A binder for this site on a DUF6968 domain-containing protein from Duganella had to satisfy two kinds of chemistry at once. One helix of the target offered leucine and tryptophan surfaces mixed with charged side chains, while the neighbouring strands and lysine-rich loop presented backbone groups able to take hydrogen bonds. All structures and outcomes described here were computed, and none was checked by experiment.

Target sequence: MVAKLEYKKNMMKIDNPTVIATHDFIWYKNDGTTVPMQIMIGAPYRQDTDWACPCAIFGFEGRYADIMGISSIQALSLAISLVKERLRWMIETGEVLDLSQDGKHIGAEFIESLFGGR

The starting design was an 83-residue helical minibinder: DRRYLAHFLYQVAEAFVEDNPEALENEELAEVVQDIFDLIEEIIDAPEEDEELYEQLKEKIEEFLELEPDDQQFQFVSHMLYG

Predicted structure:
């Protein structure tokens, strides 16, 4: 019998979020499979006195719990940060991503550029 | 603002519990995971970032990684919190 843990049940994931931004990648996994990936940012929405923002990396970790913030701007900014940093981590730990099946692998500089840096 | 790391780690911990019931028969590991849930809930509910809570979270993540050293998602959060 596994230990019974106590934790909150309701990390929010709104059904059918309004998608406001996406970007597609191809992930070449170490086992030789090719996986289409898509990052997604959803529209922030009001949750009680706070805001929540949907986000995902489909093909990798899928839909994340909606990210909370005290304003729609903060919730959006934090959700973008999660997606950006998880993509950077994939690159930094050796995962191979591509924009198309033409074999041009993307690096950290592309991730920074995609999110408005440099 | 590091709150997105807490949100991410919460769902990672949930997945770990769901995917590894046999590992949680180890009471030391189960206690560390419970402490992590408790700390994340305090971090998410806090009106402002509380550095002491993040220091405690870092310590618990290190305890988790001593028991599960190959967990890439916990390694990510650890890396982001100290960097």
């Amino acid at each position: 019998m596994v230990a019974k843990l106590e934790y909150k049940k309701n990390m929010m994931k709104i059904d059918n979020p309004t998608v406001i931004a996406t970007h597609d990648f191809i992930w070449y996994k170490n086992d030789g499979t090719t996986v289409p990936m898509q990052i997604m940012i959803g529209a922030p929405y009001r949750q009680d006195t706070d805001w929540a923002c949907p986000c995902a990396i489909f093909g990798f970790e899928g839909r994340y719990a909606d990210i909370m913030g005290i304003s729609s701007i903060q919730a959006l900014s934090l959700a973008i940060s999660l997606v950006k940093e998880r993509l950077r981590w994939m690159i930094e730990t050796g995962e191979v991503l591509d924009l198309s099946q033409d074999g041009k692998h993307i690096g950290a500089e592309f991730i920074e550029s995609l999110f408005g840096g440099r | 603002d590091r709150r997105y790391l807490a949100h991410f780690l919460y769902q990672v911990a949930e997945a770990f519990v769901e995917d590894n019931p046999e590992a949680l028969e180890n009471e030391e590991l189960a206690e560390v995971v419970q402490d992590i849930f408790d700390l994340i809930e305090e971090i998410i509910d806090a009106p402002e970032e509380d550095e002491e809570l993040y220091e405690q979270l870092k310590e618990k993540i290190e305890e988790f990684l001593e028991l599960e050293p190959d967990d890439q998602q916990f390694q990510f959060v650890s890396h982001m919190l100290y960097g």

Its first helix lay across target Tyr7, Tyr64, Leu78 and Leu82, its third followed the target's N-terminal loop, and its fifth met target Glu85, Arg86 and Trp89. All mutations were made in the binder, each variant being built on the running best, initially the starting design.

## Variant 1

Glutamine 72 to alanine was paired with methionine 80 to leucine, both in helix 5. Gln72 had grazed target Trp89, and Met80 had rested on target Glu85. The pair's effect on binding was a probable severe impairment. No reliable pose emerged, so neither mutation could be singled out, although both shortened the binder's reach.

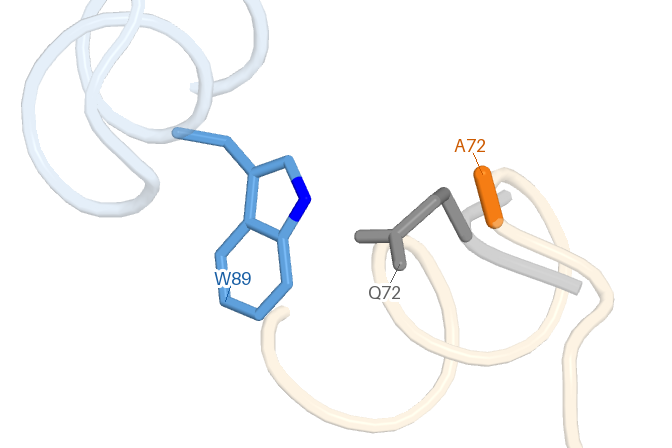
Glutamine 72 to alanine near target Trp89, overlaid on the earlier design's pose, with the old side chain gray, the new one orange and target residues blue. The close-ups each come from a single predicted structure, whose polar contacts are dashed; some don't hold up in repeat predictions, and the text doesn't count them.

## Variant 2

This variant carried glutamate 14 to isoleucine, aspartate 45 to tyrosine and glutamine 75 to arginine. On the target, Glu14 had contacted Tyr7, Asp45 had formed a salt bridge with Lys8, and Gln75 had brushed Trp89. Benchmarked against the running best, it ranked about equally for predicted binding and was not kept. Ile14 touched both Tyr7 and Met11 of the target, while Tyr45 and Arg75 made only marginal contacts. Added nonpolar contact may have offset the lost salt bridge.

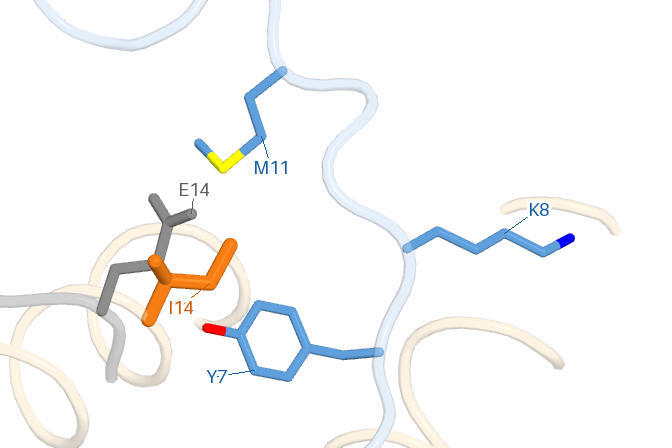
Glutamate 14 to isoleucine, with target Tyr7, Lys8 and Met11.

## Variant 3

Phenylalanine 8 to aspartate, glutamine 11 to leucine and phenylalanine 76 to threonine were combined. Phe8 had sat among target Glu61, Tyr64, Leu82 and Arg86, Gln11 had hydrogen-bonded to the backbone of target Ala65, and Phe76 had covered target Glu85, Arg86 and Trp89. On this prediction, the mutations would make binding much weaker. The complex could not be modelled with confidence, plausibly because two aromatic rings and a hydrogen-bonding amide were removed together.

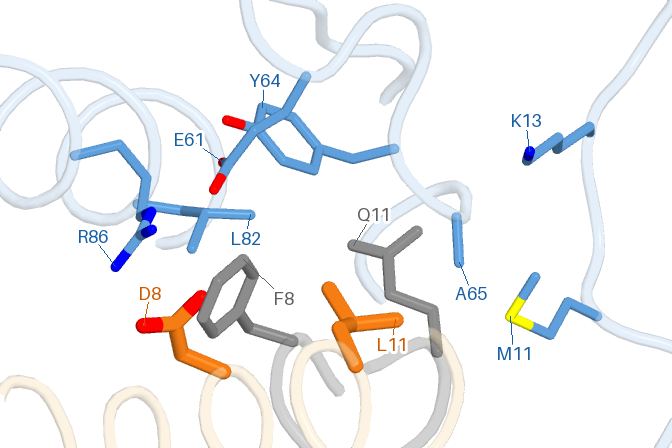
Phenylalanine 8 to aspartate and glutamine 11 to leucine, with target residues including Tyr64, Ala65, Leu82 and Arg86.

## Variant 4

The mutations were valine 33 to isoleucine, aspartate 38 to asparagine and aspartate 71 to asparagine. Val33 had contacted target Leu5, Asp38 had skimmed target Glu6, and Asp71 had no consistent partner. Incorporating all three was predicted to boost affinity, and this variant became the running best. Their own contacts changed little, but binder Tyr10 and Gln11 gained hydrogen bonds to the backbone of target Lys9 and Arg63, respectively, while binder His7 lost target Ile67 and Met68. Removing negative charge near Glu6 may have helped, though no mutation was tested alone.

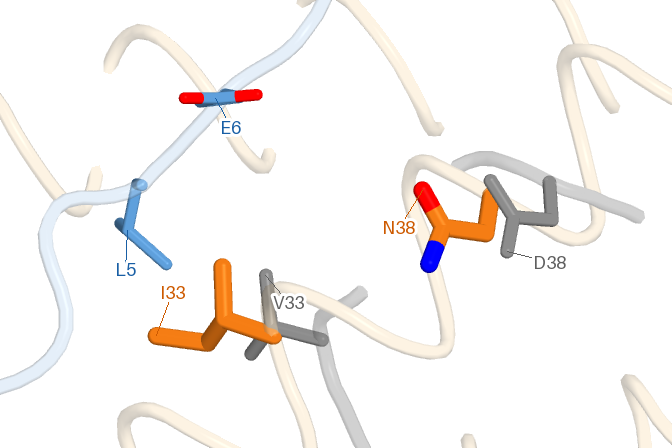
Valine 33 to isoleucine and aspartate 38 to asparagine, with target Leu5 and Glu6.

## Variant 5

Glutamate 14 to proline accompanied glutamine 73 to asparagine. Glu14 had lain against target Tyr7, and Gln73 had hydrogen-bonded to target Glu61. Carrying both, the design was predicted to be a weaker binder than the running best. Pro14 still touched Tyr7, but Asn73 lost the hydrogen bond, and binder Phe8 lost target Tyr64. The shorter amide may have fallen short of Glu61, and proline may have strained helix 1.

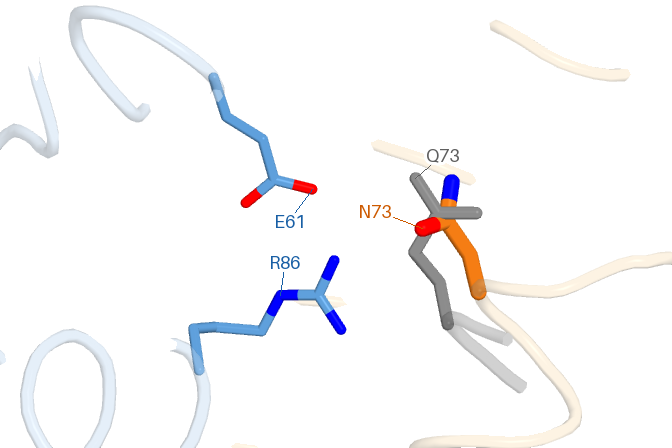
Glutamine 73 to asparagine, with target Glu61 and Arg86.

## Variant 6

Phenylalanine 8 to arginine was tested alone, replacing a ring that lay against target Tyr64, Leu82 and Arg86. The computed takeaway was that binding deteriorated sharply. No dependable pose was found. A flexible cation was presumably a poor substitute for a flat hydrophobic ring, especially beside the positive Arg86.

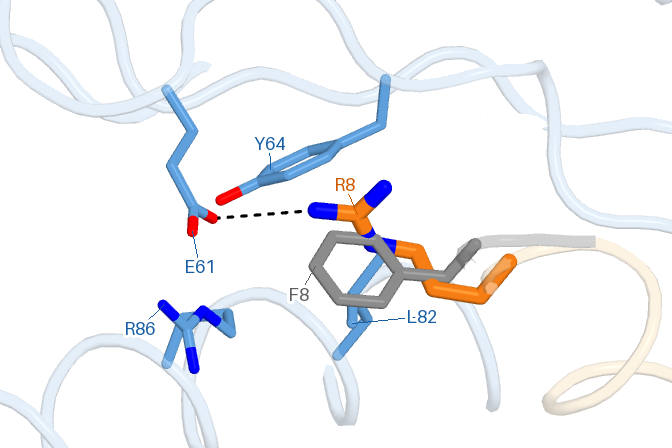
Phenylalanine 8 to arginine, with target Glu61, Tyr64, Leu82 and Arg86.

## Variant 7

This variant combined glutamine 11 to aspartate, glutamine 34 to aspartate and leucine 65 to methionine. Gln11 had hydrogen-bonded to the target backbone at Arg63 and Ala65, and Gln34 at Glu6; Leu65 had no regular target contact. The modelled effect was a severe impairment of binding. The binder could not be placed reliably. Aspartate is shorter than glutamine and cannot donate hydrogen bonds, so lost backbone pairing was a plausible cause.

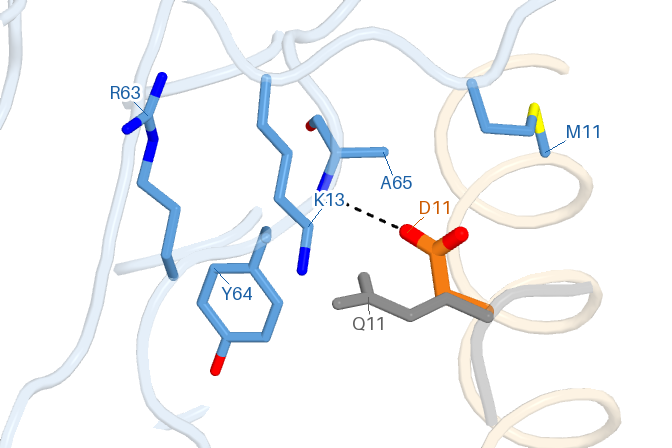
Glutamine 11 to aspartate, with target Met11, Lys13, Arg63, Tyr64 and Ala65.

## Variant 8

Isoleucine 33 to asparagine, glutamine 73 to phenylalanine and glutamine 75 to valine were introduced together. The old residues had engaged target Leu5, Glu61 and Trp89, respectively. Against the running best, the variant ranked far lower for predicted binding. It gave no trustworthy pose. A polar group facing leucine and a nonpolar ring facing glutamate were both likely mismatches.

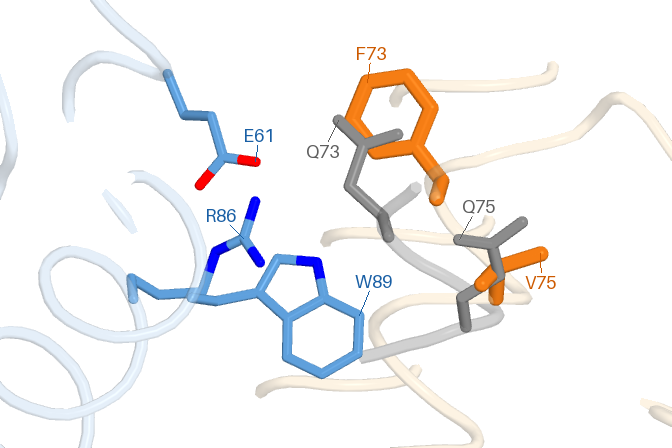
Glutamine 73 to phenylalanine and glutamine 75 to valine, overlaid on the earlier design's pose, with target Glu61, Arg86 and Trp89.

## Variant 9

Glutamine 72 to histidine altered a residue that, in the running best, hydrogen-bonded to target Trp89. By this prediction, the mutation would weaken binding. His72 only skimmed target Phe60, Glu61, Arg86 and Trp89, and binder Tyr10 lost its bond to target Lys9, although binder Asp45 regained a salt bridge with target Lys8. The rigid imidazole apparently could not reproduce the amide's hydrogen-bond geometry.

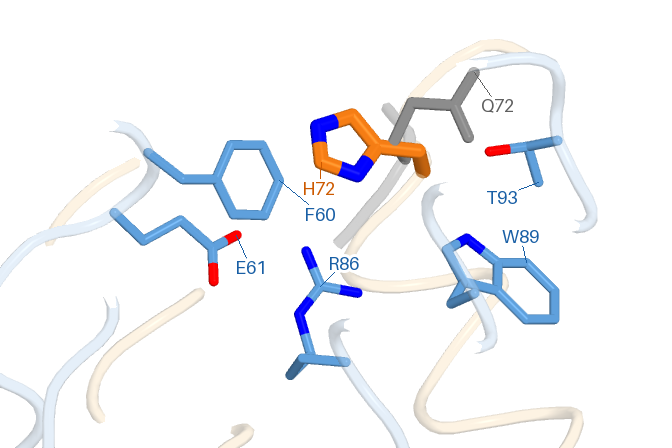
Glutamine 72 to histidine, with target Phe60, Glu61, Arg86, Trp89 and Thr93.

## Variant 10

Phenylalanine 8 to tyrosine was paired with glutamine 75 to tyrosine. Phe8 had contacted target Tyr64, Leu82 and Arg86, and Gln75 target Trp89. Incorporating the two tyrosines was expected to reduce affinity greatly. Tyr8 kept Leu82 but exchanged Tyr64 and Arg86 for target Ile67, and Tyr75 had no stable partner. Even an added hydroxyl may have been too much at position 8, though the second mutation could have contributed.

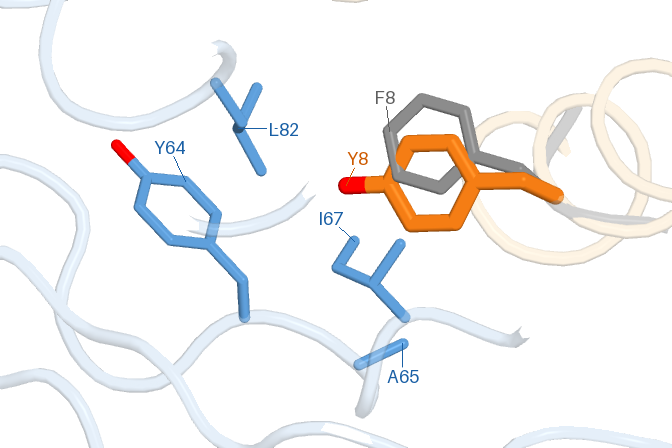
Phenylalanine 8 to tyrosine, with the old binder overlaid on the new pose and target Tyr64, Ala65, Ile67 and Leu82 drawn.

## Variant 11

The mutations were glutamate 27 to valine, glutamine 73 to arginine and glutamine 75 to isoleucine. Glu27 had brushed target Met1 and Val2, Gln73 had bonded to target Glu61, and Gln75 had leaned on target Trp89. With these, the design was modelled as a far weaker binder than the running best. Its placement was unresolved. Arginine might have paired with Glu61 but would also have neighboured target Arg86, and β-branched isoleucine may have disfavoured helix 5.

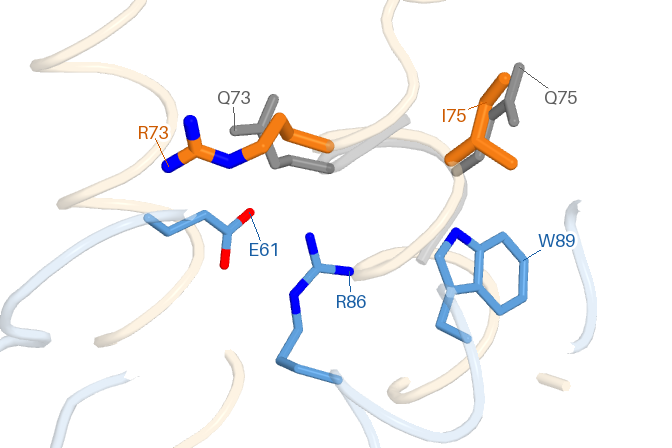
Glutamine 73 to arginine and glutamine 75 to isoleucine, overlaid on the earlier design's pose, with target Glu61, Arg86 and Trp89.

## Variant 12

Aspartate 1 to tyrosine came with glutamine 11 to asparagine. Asp1 had lightly touched target Gln74 and Leu78, while Gln11 had made two hydrogen bonds to the target backbone. In the prediction, binding deteriorated. Tyr1 settled on Leu78, but Asn11 lost both bonds and only grazed target Lys13, Tyr64 and Ala65. This suggested that position 11 needed glutamine's length as well as its amide.

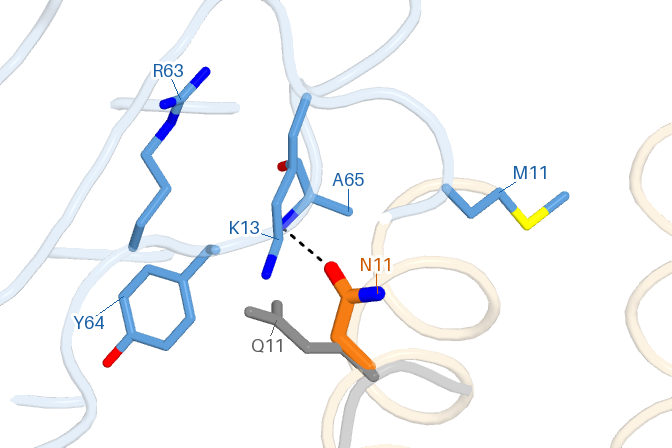
Glutamine 11 to asparagine, with target Met11, Lys13, Arg63, Tyr64 and Ala65.

## Variant 13

Phenylalanine 8 to methionine was combined with glutamate 14 to isoleucine. Phe8 had nestled against target Tyr64, Leu82 and Arg86, and Glu14 against target Tyr7. The predicted effect on binding was a large impairment. No credible complex was obtained. Because Ile14 had been tolerated in variant 2, Met8 was the likelier cause, implying that hydrophobicity without the ring's shape was insufficient.

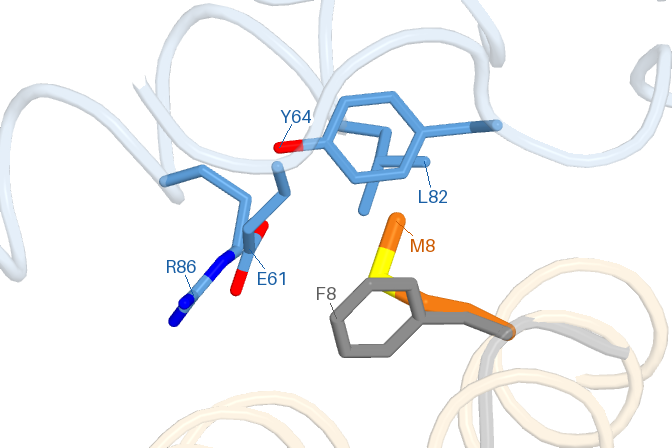
Phenylalanine 8 to methionine, overlaid on the earlier design's pose, with target Glu61, Tyr64, Leu82 and Arg86.

## Variant 14

Histidine 7 to glutamine changed a helix 1 residue that had rested on target Met11. Benchmarked against the running best, the variant ranked higher for predicted binding and replaced it. Gln7 contacted target Ile67 and Met68 and hydrogen-bonded to the Met68 backbone, although binder Gln11 lost its bond to target Arg63. The flexible amide probably reached a strand backbone group that histidine had left unpaired.

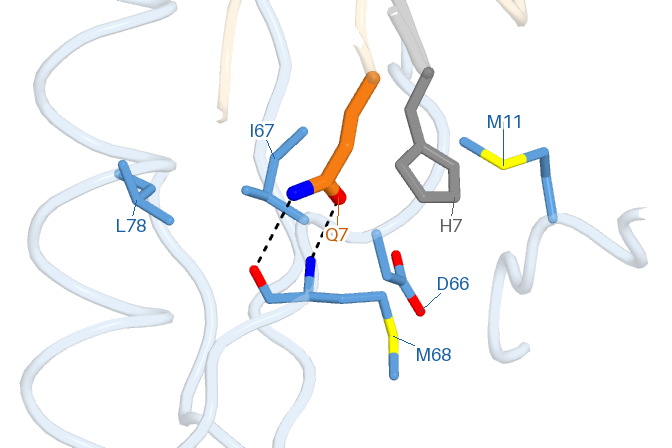
Histidine 7 to glutamine, with target Met11, Asp66, Ile67, Met68 and Leu78.

## Variant 15

Phenylalanine 8 to alanine was paired with methionine 80 to tyrosine. Phe8 had contacted target Glu61, Tyr64, Leu82 and Arg86, and Met80 target Glu85. On this prediction, binding would become far weaker. The pose was again uncertain. Alanine presumably left the ring's space empty, consistent with the earlier replacements of Phe8, and the role of Tyr80 remained unknown.

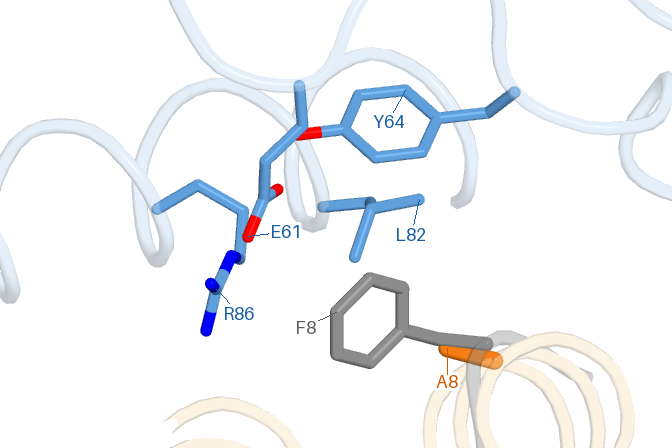
Phenylalanine 8 to alanine, with target Glu61, Tyr64, Leu82 and Arg86.

## Variant 16

Glutamine 7 to tryptophan accompanied methionine 80 to histidine. Gln7 had bonded to the backbone of target Met68, and Met80 had lain on target Glu85. Incorporating both was computed to reduce affinity. Trp7 covered target Met11, Ile67 and Met68 without the backbone bond, while His80 added a hydrogen bond to Glu85. The backbone bond may have been worth more than broader packing, though His80 could also have been responsible.

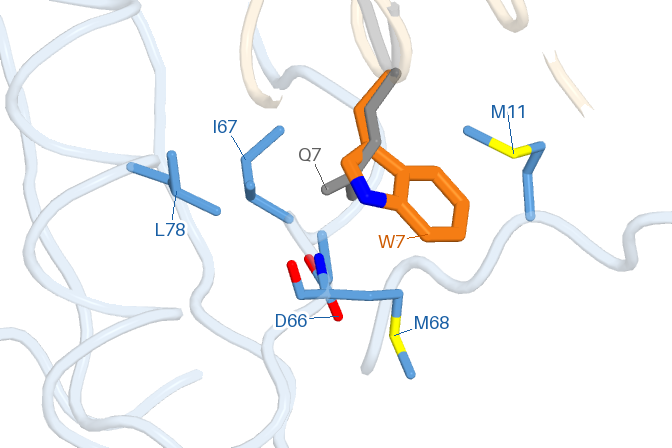
Glutamine 7 to tryptophan, with target Met11, Asp66, Ile67, Met68 and Leu78.

## Variant 17

Arginine 3 to tyrosine was made together with tyrosine 82 to arginine. Arg3 had contacted target Leu78, whereas binder Tyr82 had no lasting target contact. Carrying both, the design was predicted to be a stronger binder and became the running best. Tyr3 also lay on Leu78, and Arg82 stayed unengaged. An aromatic ring may have suited the leucine better, but the contacts did not explain the gain or separate the mutations.

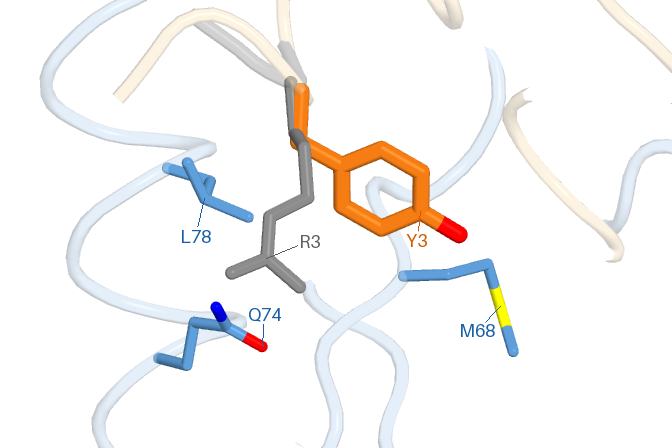
Arginine 3 to tyrosine, with target Met68, Gln74 and Leu78.

## Variant 18

Glutamate 25 to aspartate shortened a helix 2 residue that had only brushed target Val2. The takeaway was that predicted binding held roughly steady, and the running best was retained. Asp25 touched Val2 just as lightly, as might be expected of a conservative mutation at the rim.

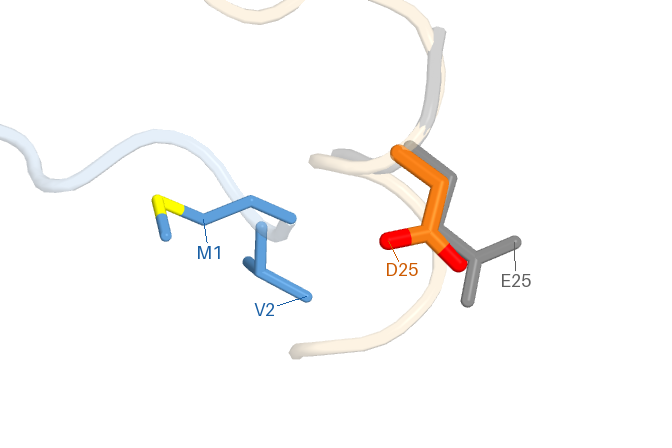
Glutamate 25 to aspartate, with target Met1 and Val2.

## The final design and the target's preferences

The best design overall was variant 17, which had a confidently modelled interface and far better predicted binding than the start. It carried Tyr3, Gln7, Ile33, Asn38, Asn71 and Arg82.

Final sequence: DRYYLAQFLYQVAEAFVEDNPEALENEELAEVIQDIFNLIEEIIDAPEEDEELYEQLKEKIEEFLELEPDNQQFQFVSHMLRG

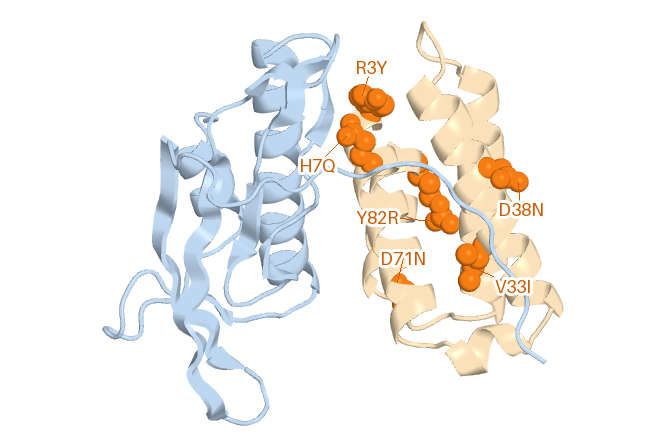
The final complex, with the target pale blue, the binder pale orange and side chains that differ from the start as orange spheres.

The predictions favoured phenylalanine at binder position 8, against target Tyr64, Leu82 and Arg86. Every variant that replaced it fared far worse, although only arginine was tested alone. They also favoured glutamines at binder positions 7, 11 and 34, long enough to hydrogen-bond to the target backbone at Met68, Ala65 and Glu6, and at 72 and 73, near target Trp89 and Glu61. Among these, the evidence was most direct for positions 7 and 72.

Aromatic side chains supplied much of the remaining modelled interface: binder Tyr3 and Tyr4 on target Leu78, binder Tyr10 and Phe37 on target Tyr7, and binder Phe76 and His79 on target Trp89. Most were never varied. Binder positions 14, 25 and 45 appeared more forgiving. The predictions argued against altering the Phe8 ring, shortening the hydrogen-bonding glutamines or exchanging them for rings, and, less directly, against proline in helix 1 or any of the replacements tried for binder Met80.